User: How can an antibody Fv grip a surface where arginines sit among aromatic and aliphatic side chains? The site is on a bacterial DUF4258 domain-containing protein.

Target: MVKIVWSDYIQYRATLRGFDLEQIEEILRFSAEKYYDSATSRLVVVGKHNNDLVLIPYEENPDLIMPVTIHVTTRQQVRFRLKTGRFVIYESYKNDLF

Starting Fv: VH: QVQLQQSGPELVRPGASVKMSCKASGYIFNFNSMHWVKQRPGQALEWIGMIDLRILKETLNQKFRGKATLNVDKSSNTAYMQLSSLTSEDSAVYYCARIEDNGFYWGQGTTLTVSS VL: DIQMTQSPASLSASVGETVTITCRASENIDMELTWYQQKQGKSPQLLVYNAIFLAEGVPSRFSGSGSGTQFSLKINSLQPEDFGGYFCQHLLIPPWTFGGGTKLEVK

This is the structural model for those sequences.
């Protein structure tokens, strides 16, 4: 099972903004909706947190996943970022690196 | 929290080149992209370009192609911008910035004065 | 390139008043609009991202609204520290262009 590293920063942000770490973990482990954000050079995963769609920037290596932050998004915003090329489908990005 | 510390003011002659720096301190996993912005009084700010800090890929605003060159030294977490063939139009405050939460977090700025 | 048109260019108001600054994008940018405050001689500070979300530490008297091509920044009950420069930026596609700015001055 890949380990999730919970920095003090993400724990603080989640508590302050009312995000549930268990739901964040569920998104990180099980969501297939992953992108590369060309503006930030970070990987992002998208999933539902209660009634909101959330975007979770993260870093990874073979052993770890480290969420960086979390914020609310919309299906429309994700669609527009894909349309403009700001978001690149994760598997496409990964293939271009190797 | 990541902080961006920029190099000090520069006074240079027309036709010269200048290299300014932007040192990031803080979380190592906050390594992402570094952006550069030009601010002249009475004009809108201009995005110069960015560099992906992992793969060292530069993306420039077409307006700054041939003017600006972006580089990074990963070992010191320091980004660099070089401006070439300086003219009085290049006199400005130059900012580095990182992006988080879909917004820029800015360094303190480097003032460049190009004067004969 | 996407052009950002910001208005007004300058605005005079008194402490306690409510003011509104607007930005218009030349094409649909959805919610990819960000607001900054810049005091004279200082670097910009993030106020609002994704059009409507306050950055950490920003007082609740600030609010962002809009989507598509029309956006507003509202400052309720102005405080002395709120006077200064404000500008918008889109973050949809490069180049990420900025509005021309608004100078908010005490009346």
């Amino acid at each position: 099972m890949v380990k999730i590293v919970w920095s003090d920063y993400i724990q603080y942000r989640a508590t302050l903004r009312g995000f549930d770490l268990e739901q964040i973990e569920e998104i990180l482990r099980f969501s297939a909706e992953k992108y590369y954000d060309s503006a930030t050079s970070r990987l992002v995963v998208v999933g539902k947190h209660n009634n909101d769609l959330v975007l979770i920037p993260y870093e990874e290596n073979p052993d770890l996943i480290m969420p960086v932050t979390i914020h609310v998004t919309t299906r429309q915003q994700v669609r527009f970022r894909l349309k403009t090329g700001r978001f690149v489908i994760y598997e496409s990005y990964k293939n271009d690196l190797f | 929290q990541v902080q961006l510390q920029q190099s000090g003011p520069e006074l240079v002659r027309p036709g010269a080149s200048v290299k300014m720096s932007c040192k990031a301190s803080g979380y190592i996993f906050n390594f992402n992209s570094m952006h550069w912005v030009k601010q002249r009084p009475g004009q809108a700010l201009e995005w110069i370009g960015m560099i992906d800090l992992r793969i060292l890929k530069e993306t420039l605003n077409q307006k700054f192609r041939g003017k600006a060159t972006l580089n990074v030294d990963k070992s010191s977490n320091t980004a660099y911008m070089q401006l070439s063939s300086l003219t009085s139009e290049d006199s400005a405050v130059y900012y580095c910035a990182r992006i988080e939460d879909n917004g820029f977090y800015w360094g303190q700025g480097t003032t460049l004065t190009v004067s004969s | 390139d996407i052009q950002m048109t910001q208005s007004p260019a300058s605005l005079s108001a008194s402490v306690g008043e409510t003011v509104t600054i607007t930005c218009r994008a030349s094409e649909n940018i959805d919610m990819e609009l960000t607001w900054y405050q810049q005091k004279q001689g200082k670097s910009p500070q993030l106020l609002v991202y994704n059009a409507i979300f306050l950055a950490e530490g920003v007082p609740s008297r600030f609010s962002g609204s809009g989507s598509g091509t029309q956006f507003s920044l509202k400052i309720n009950s102005l405080q002395p520290e709120d006077f200064g420069g404000y500008f918008c930026q889109h973050l949809l596609i490069p180049p990420w262009t900025f509005g021309g700015g608004t100078k908010l001055e005490v009346k």

Reply: Arginine offers both a charge to pair with and a flat face to lie against, while its greasy neighbours call for a close fit. The structures and binding changes here are a model's predictions, not observations. Numbering runs sequentially along each chain, and each mutant is compared with the incumbent, the best design so far.

User: Is heavy-chain F29S favourable for binding?

Reply: No, it is predicted to be strongly unfavourable. Neither side chain holds a steady target contact, yet the pose shifts and heavy-chain E100 loses its hydrogen bond to target Y9. The ring may support CDR-H1.

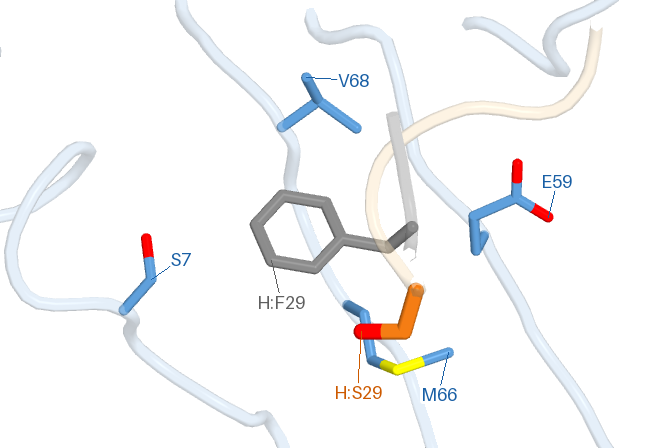
Heavy-chain F29S near target E59, M66 and V68, with the old side chain gray, the new one orange and target residues blue. Each close-up shows one of several predicted models, with close polar atoms joined by dashes; the text goes by what most predictions agree on, which may be fewer bonds.

User: How does light-chain L92F change affinity?

Reply: It probably lowers it sharply. The CDR-L3 leucine rests against target T84, whereas the mutant has no reliable pose, so its contacts cannot be read.

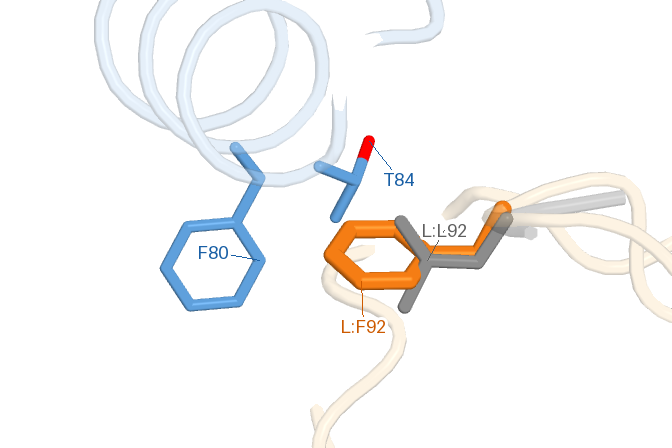
Light-chain L92F, laid onto the earlier pose, beside target F80 and T84.

User: What's the likely effect of heavy-chain D52N?

Reply: Likely no real change. Both side chains hydrogen-bond from CDR-H2 to target Y36 and S41, so the charge seems dispensable. The incumbent stays.

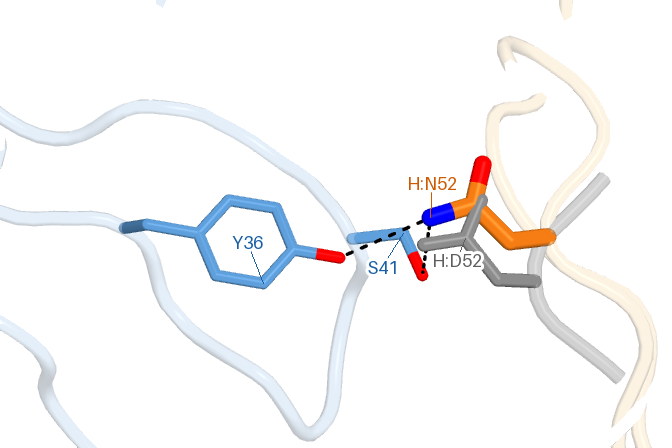
Heavy-chain D52N with target Y36 and S41.

User: Would heavy-chain F29K make the binder better?

Reply: Probably not; it looks worse. Lysine also finds no lasting partner, and heavy-chain R98 ends up near the like-charged target R42. Neither polar replacement matches phenylalanine, which suggests a hydrophobic role.

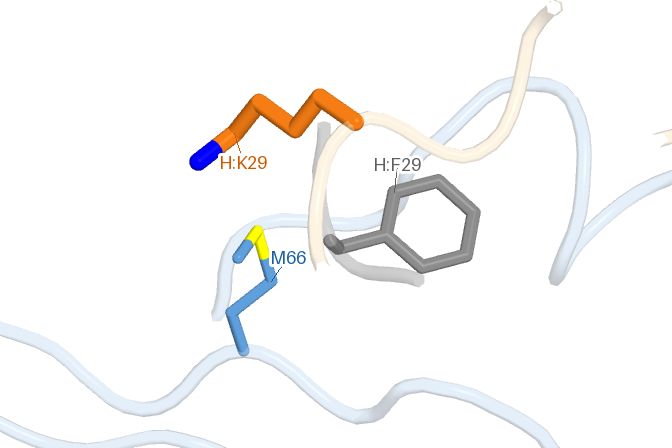
Heavy-chain F29K near target M66, with the old binder laid onto the new pose.

User: Is heavy-chain N102D tolerated without loss of affinity?

Reply: Yes, and predicted affinity even improves, making this the incumbent. The CDR-H3 residue trades a hydrogen bond to target R86 for contact with target H71. Its neighbours gain salt bridges, heavy-chain E100 to target R42 and heavy-chain D101 to target R86, although D101 also nears the acidic target D37. On this basic surface, the new pairings plausibly outweigh the hydrogen bonds lost, including those to target Y9, Y36 and A39.

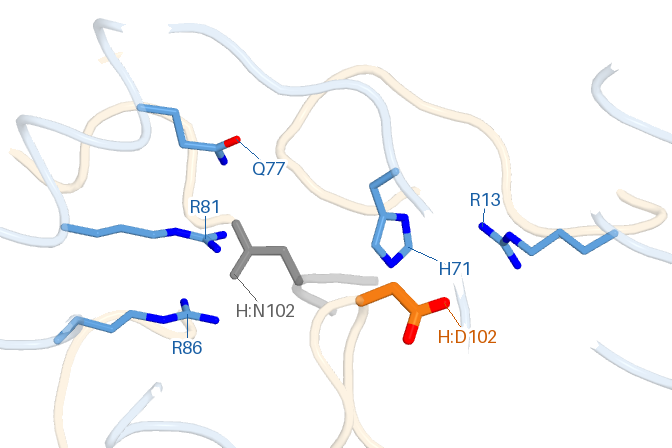
Heavy-chain N102D among target R13, H71, R81 and R86.

User: Against the incumbent, does heavy-chain E100D improve binding?

Reply: No, modelled binding declines. Glutamate lies along target R42 and forms a salt bridge with it. Aspartate keeps the charge but only grazes target R13, T40 and R42, apparently too short to pair.

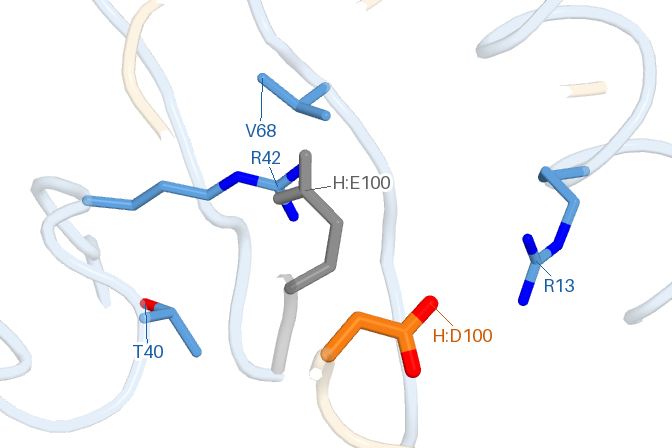
Heavy-chain E100D with target R13, T40 and R42.

User: Is heavy-chain E100M a favourable change?

Reply: No, it is computed to be unfavourable. Methionine has length but no charge, and merely brushes target T40, R42 and V68. The position seems to need reach and a carboxylate together.

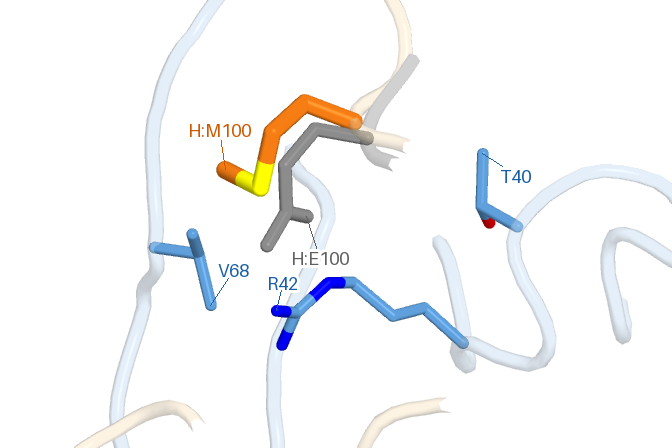
Heavy-chain E100M with target T40, R42 and V68.

User: How does heavy-chain R54K change affinity?

Reply: It probably raises it, and the mutation is carried forward. In the incumbent, this CDR-H2 arginine hydrogen-bonds to target Y93. Lysine instead bonds to the backbone of target S41 and forms a salt bridge with target E59. Its compact amine may fit between those partners better than a broad guanidinium.

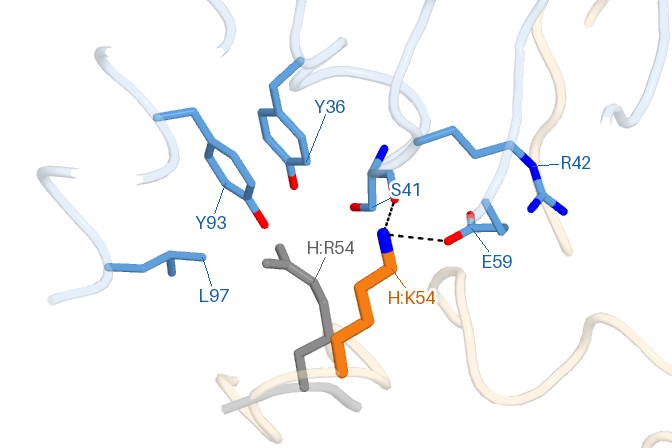
Heavy-chain R54K with target S41, E59 and Y93.

User: What's the likely effect of light-chain N28L?

Reply: Likely no real change, so asparagine stays. Both residues lean on target F80 from CDR-L1, and the greasier one seems to add nothing.

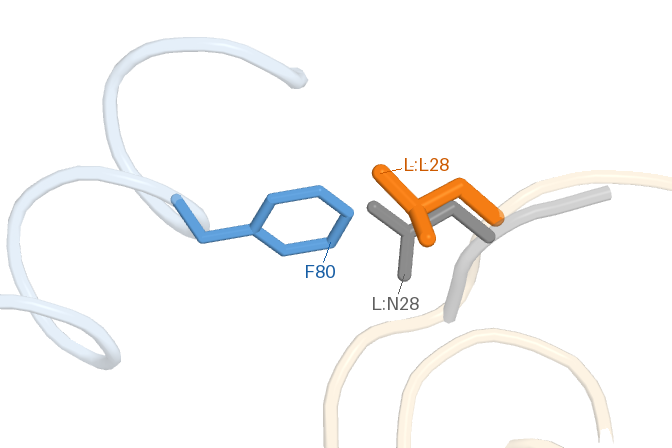
Light-chain N28L beside target F80.

User: Would light-chain D30G make the binder better?

Reply: Probably not; it looks unchanged and is not adopted. Aspartate hydrogen-bonds to target Q76 and sits against target F80, while glycine retains only a faint touch on F80. Those CDR-L1 contacts appear to contribute little overall.

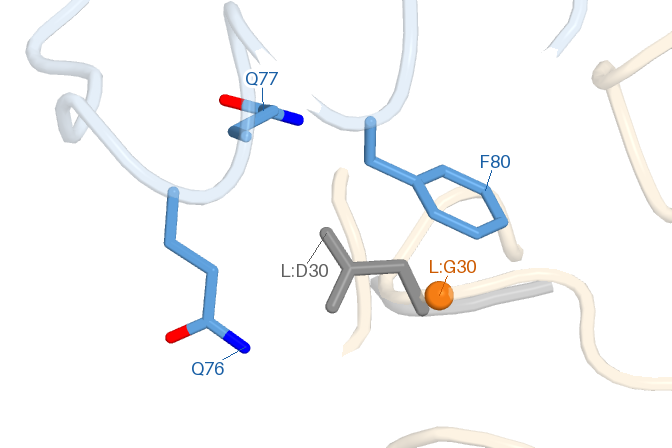
Light-chain D30G with target Q76 and F80.

User: Is heavy-chain D101W tolerated without loss of affinity?

Reply: Yes, affinity is even expected to improve, and this becomes the incumbent. Aspartate touches target H71 and pairs with target R81 and R86, but lies near the like-charged target D37. Tryptophan nestles among target L55, P57, H71, R81, R86 and F87. Burying its ring, removing the repulsion and perhaps making cation–π contacts seem to outweigh the lost salt bridges, including one from heavy-chain D102 to target R13.

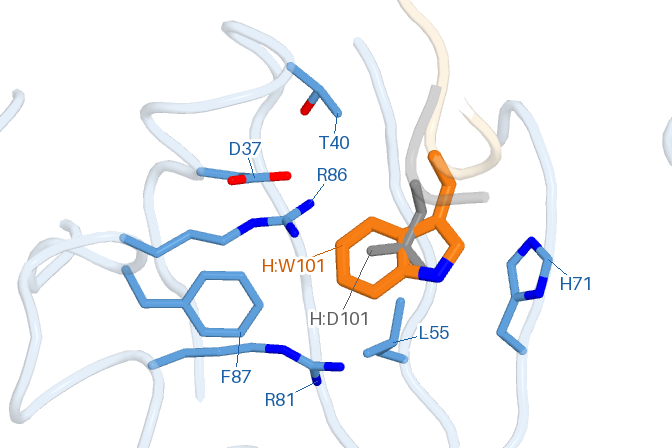
Heavy-chain D101W among target D37, L55, H71, R81, R86 and F87.

User: Compared with the incumbent, does light-chain I29F bind better?

Reply: No, predicted binding declines steeply. Either residue only skims target F80, but heavy-chain W101 loses contact with target P57, R86 and F87. Extra bulk in CDR-L1 may unseat the tryptophan indirectly.

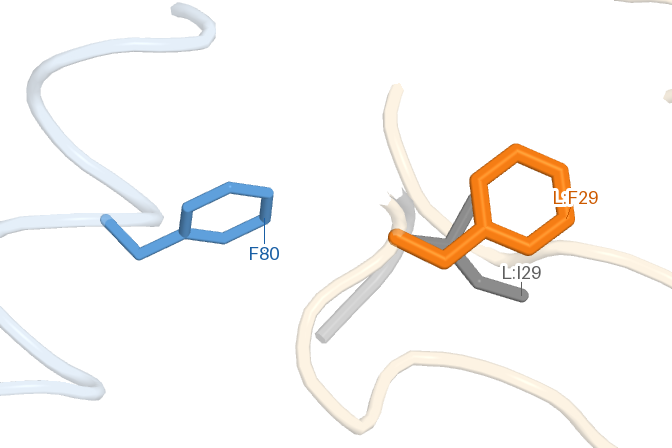
Light-chain I29F near target F80.

User: Is light-chain L92Y favourable?

Reply: No, it is modelled as very unfavourable. Tyrosine meets target F80 and T84, as leucine now does. However, heavy-chain N30 and N32 lose hydrogen bonds to target R42 and T40, respectively, and heavy-chain W101 leaves target P57. Other contacts form, but the ring may disturb the overall fit.

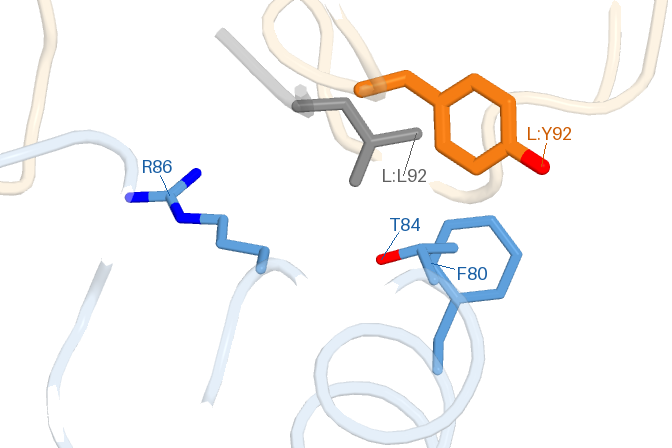
Light-chain L92Y with target F80, T84 and R86.

User: How does light-chain I93Y change affinity?

Reply: It probably lowers it greatly. This CDR-L3 isoleucine lightly touches target T84, G85 and R86, while tyrosine makes no persistent contact. Heavy-chain W101 also parts from target R81 and R86, which may account for the loss.

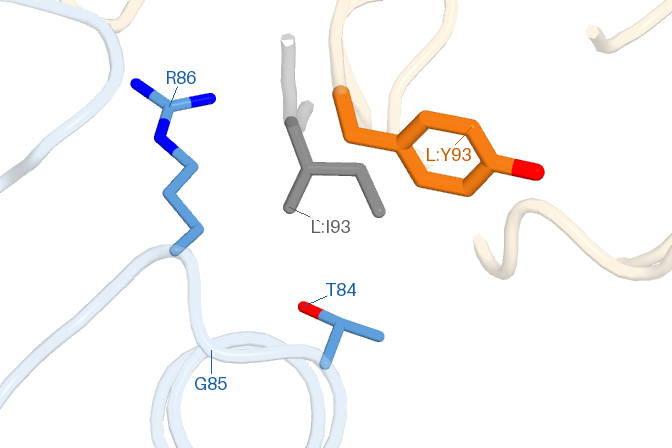
Light-chain I93Y near target T84, G85 and R86.

User: What's the likely effect of light-chain W96P?

Reply: Likely no real change. The CDR-L3 tryptophan lies against target A39 and proline gives that up, suggesting a minor contact. The incumbent stands.

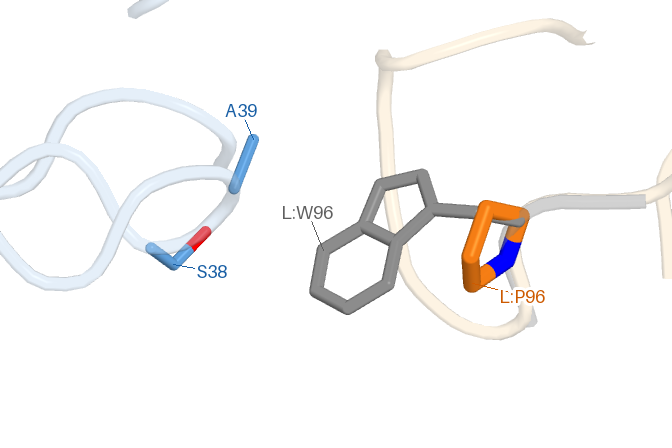
Light-chain W96P near target S38 and A39.

User: Would light-chain W96Y make the binder better?

Reply: Probably not; it looks unchanged too. Tyrosine preserves the contact with target A39, but keeping it seems to matter as little as losing it. Tryptophan remains.

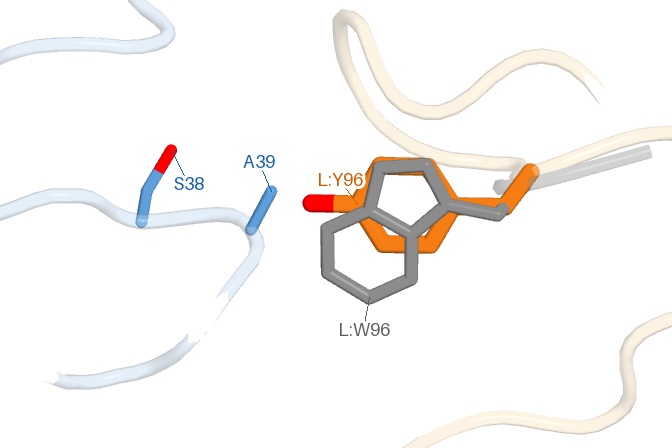
Light-chain W96Y near target S38 and A39.

User: Is light-chain L92W tolerated without loss of affinity?

Reply: No, much of the predicted affinity is lost. The binder adopts a different pose, with tryptophan against target H71 instead of leucine's partners, target F80 and T84. Phenylalanine, tyrosine and tryptophan all fare badly here, so the space probably cannot accommodate an aromatic ring.

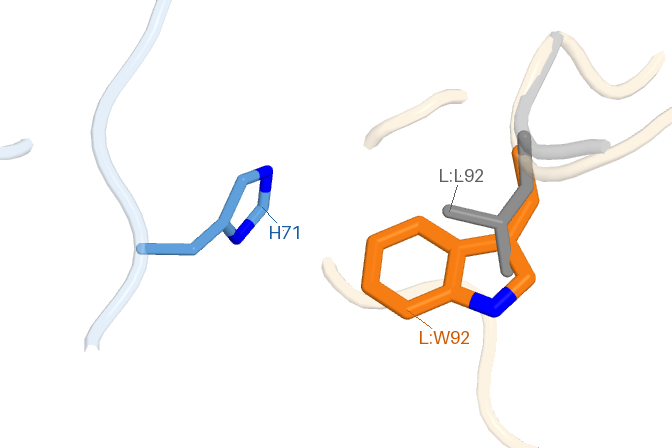
Light-chain L92W near target H71, with the old binder laid onto the new pose.

User: Which design is best overall?

Reply: The one carrying heavy-chain R54K, D101W and N102D. It is predicted to bind far better than the start, with a confidently modelled interface.

Final Fv: VH: QVQLQQSGPELVRPGASVKMSCKASGYIFNFNSMHWVKQRPGQALEWIGMIDLKILKETLNQKFRGKATLNVDKSSNTAYMQLSSLTSEDSAVYYCARIEWDGFYWGQGTTLTVSS VL: DIQMTQSPASLSASVGETVTITCRASENIDMELTWYQQKQGKSPQLLVYNAIFLAEGVPSRFSGSGSGTQFSLKINSLQPEDFGGYFCQHLLIPPWTFGGGTKLEVK

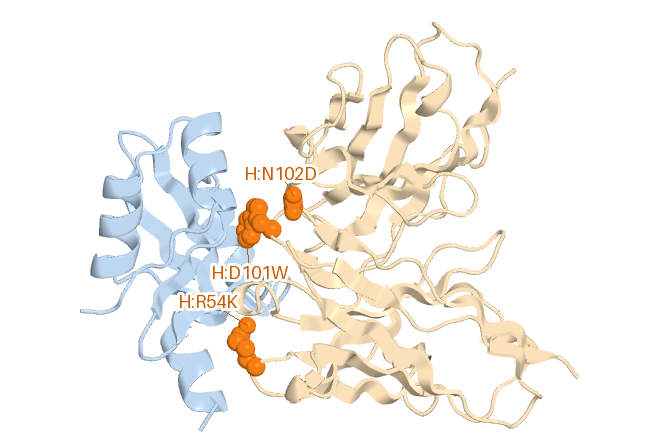
The final complex, with the target pale blue, the binder pale orange and side chains that differ from the start as orange spheres.

User: What does this target want from a binder?

Reply: The predictions favour a large aromatic at heavy-chain 101, seated among target L55, P57, H71, R81, R86 and F87. Around it they favour well-placed charges: glutamate at heavy-chain 100 for target R42, lysine at heavy-chain 54 for target E59, and aspartate at heavy-chain 102, whose benefit may be indirect. Light-chain E32 pairs with target R81 and R86, though no mutant tests it.

They also favour keeping heavy-chain F29, which in the final model rests on target L64 and M66, and light-chain L92 against target F80 and T84. Heavy-chain 52 and light-chain 28, 30 and 96 tolerate the replacements tried. The changes to avoid, by these predictions, are polar residues at heavy-chain 29, a shorter or uncharged side chain at heavy-chain 100, and aromatic rings at light-chain 29, 92 and 93.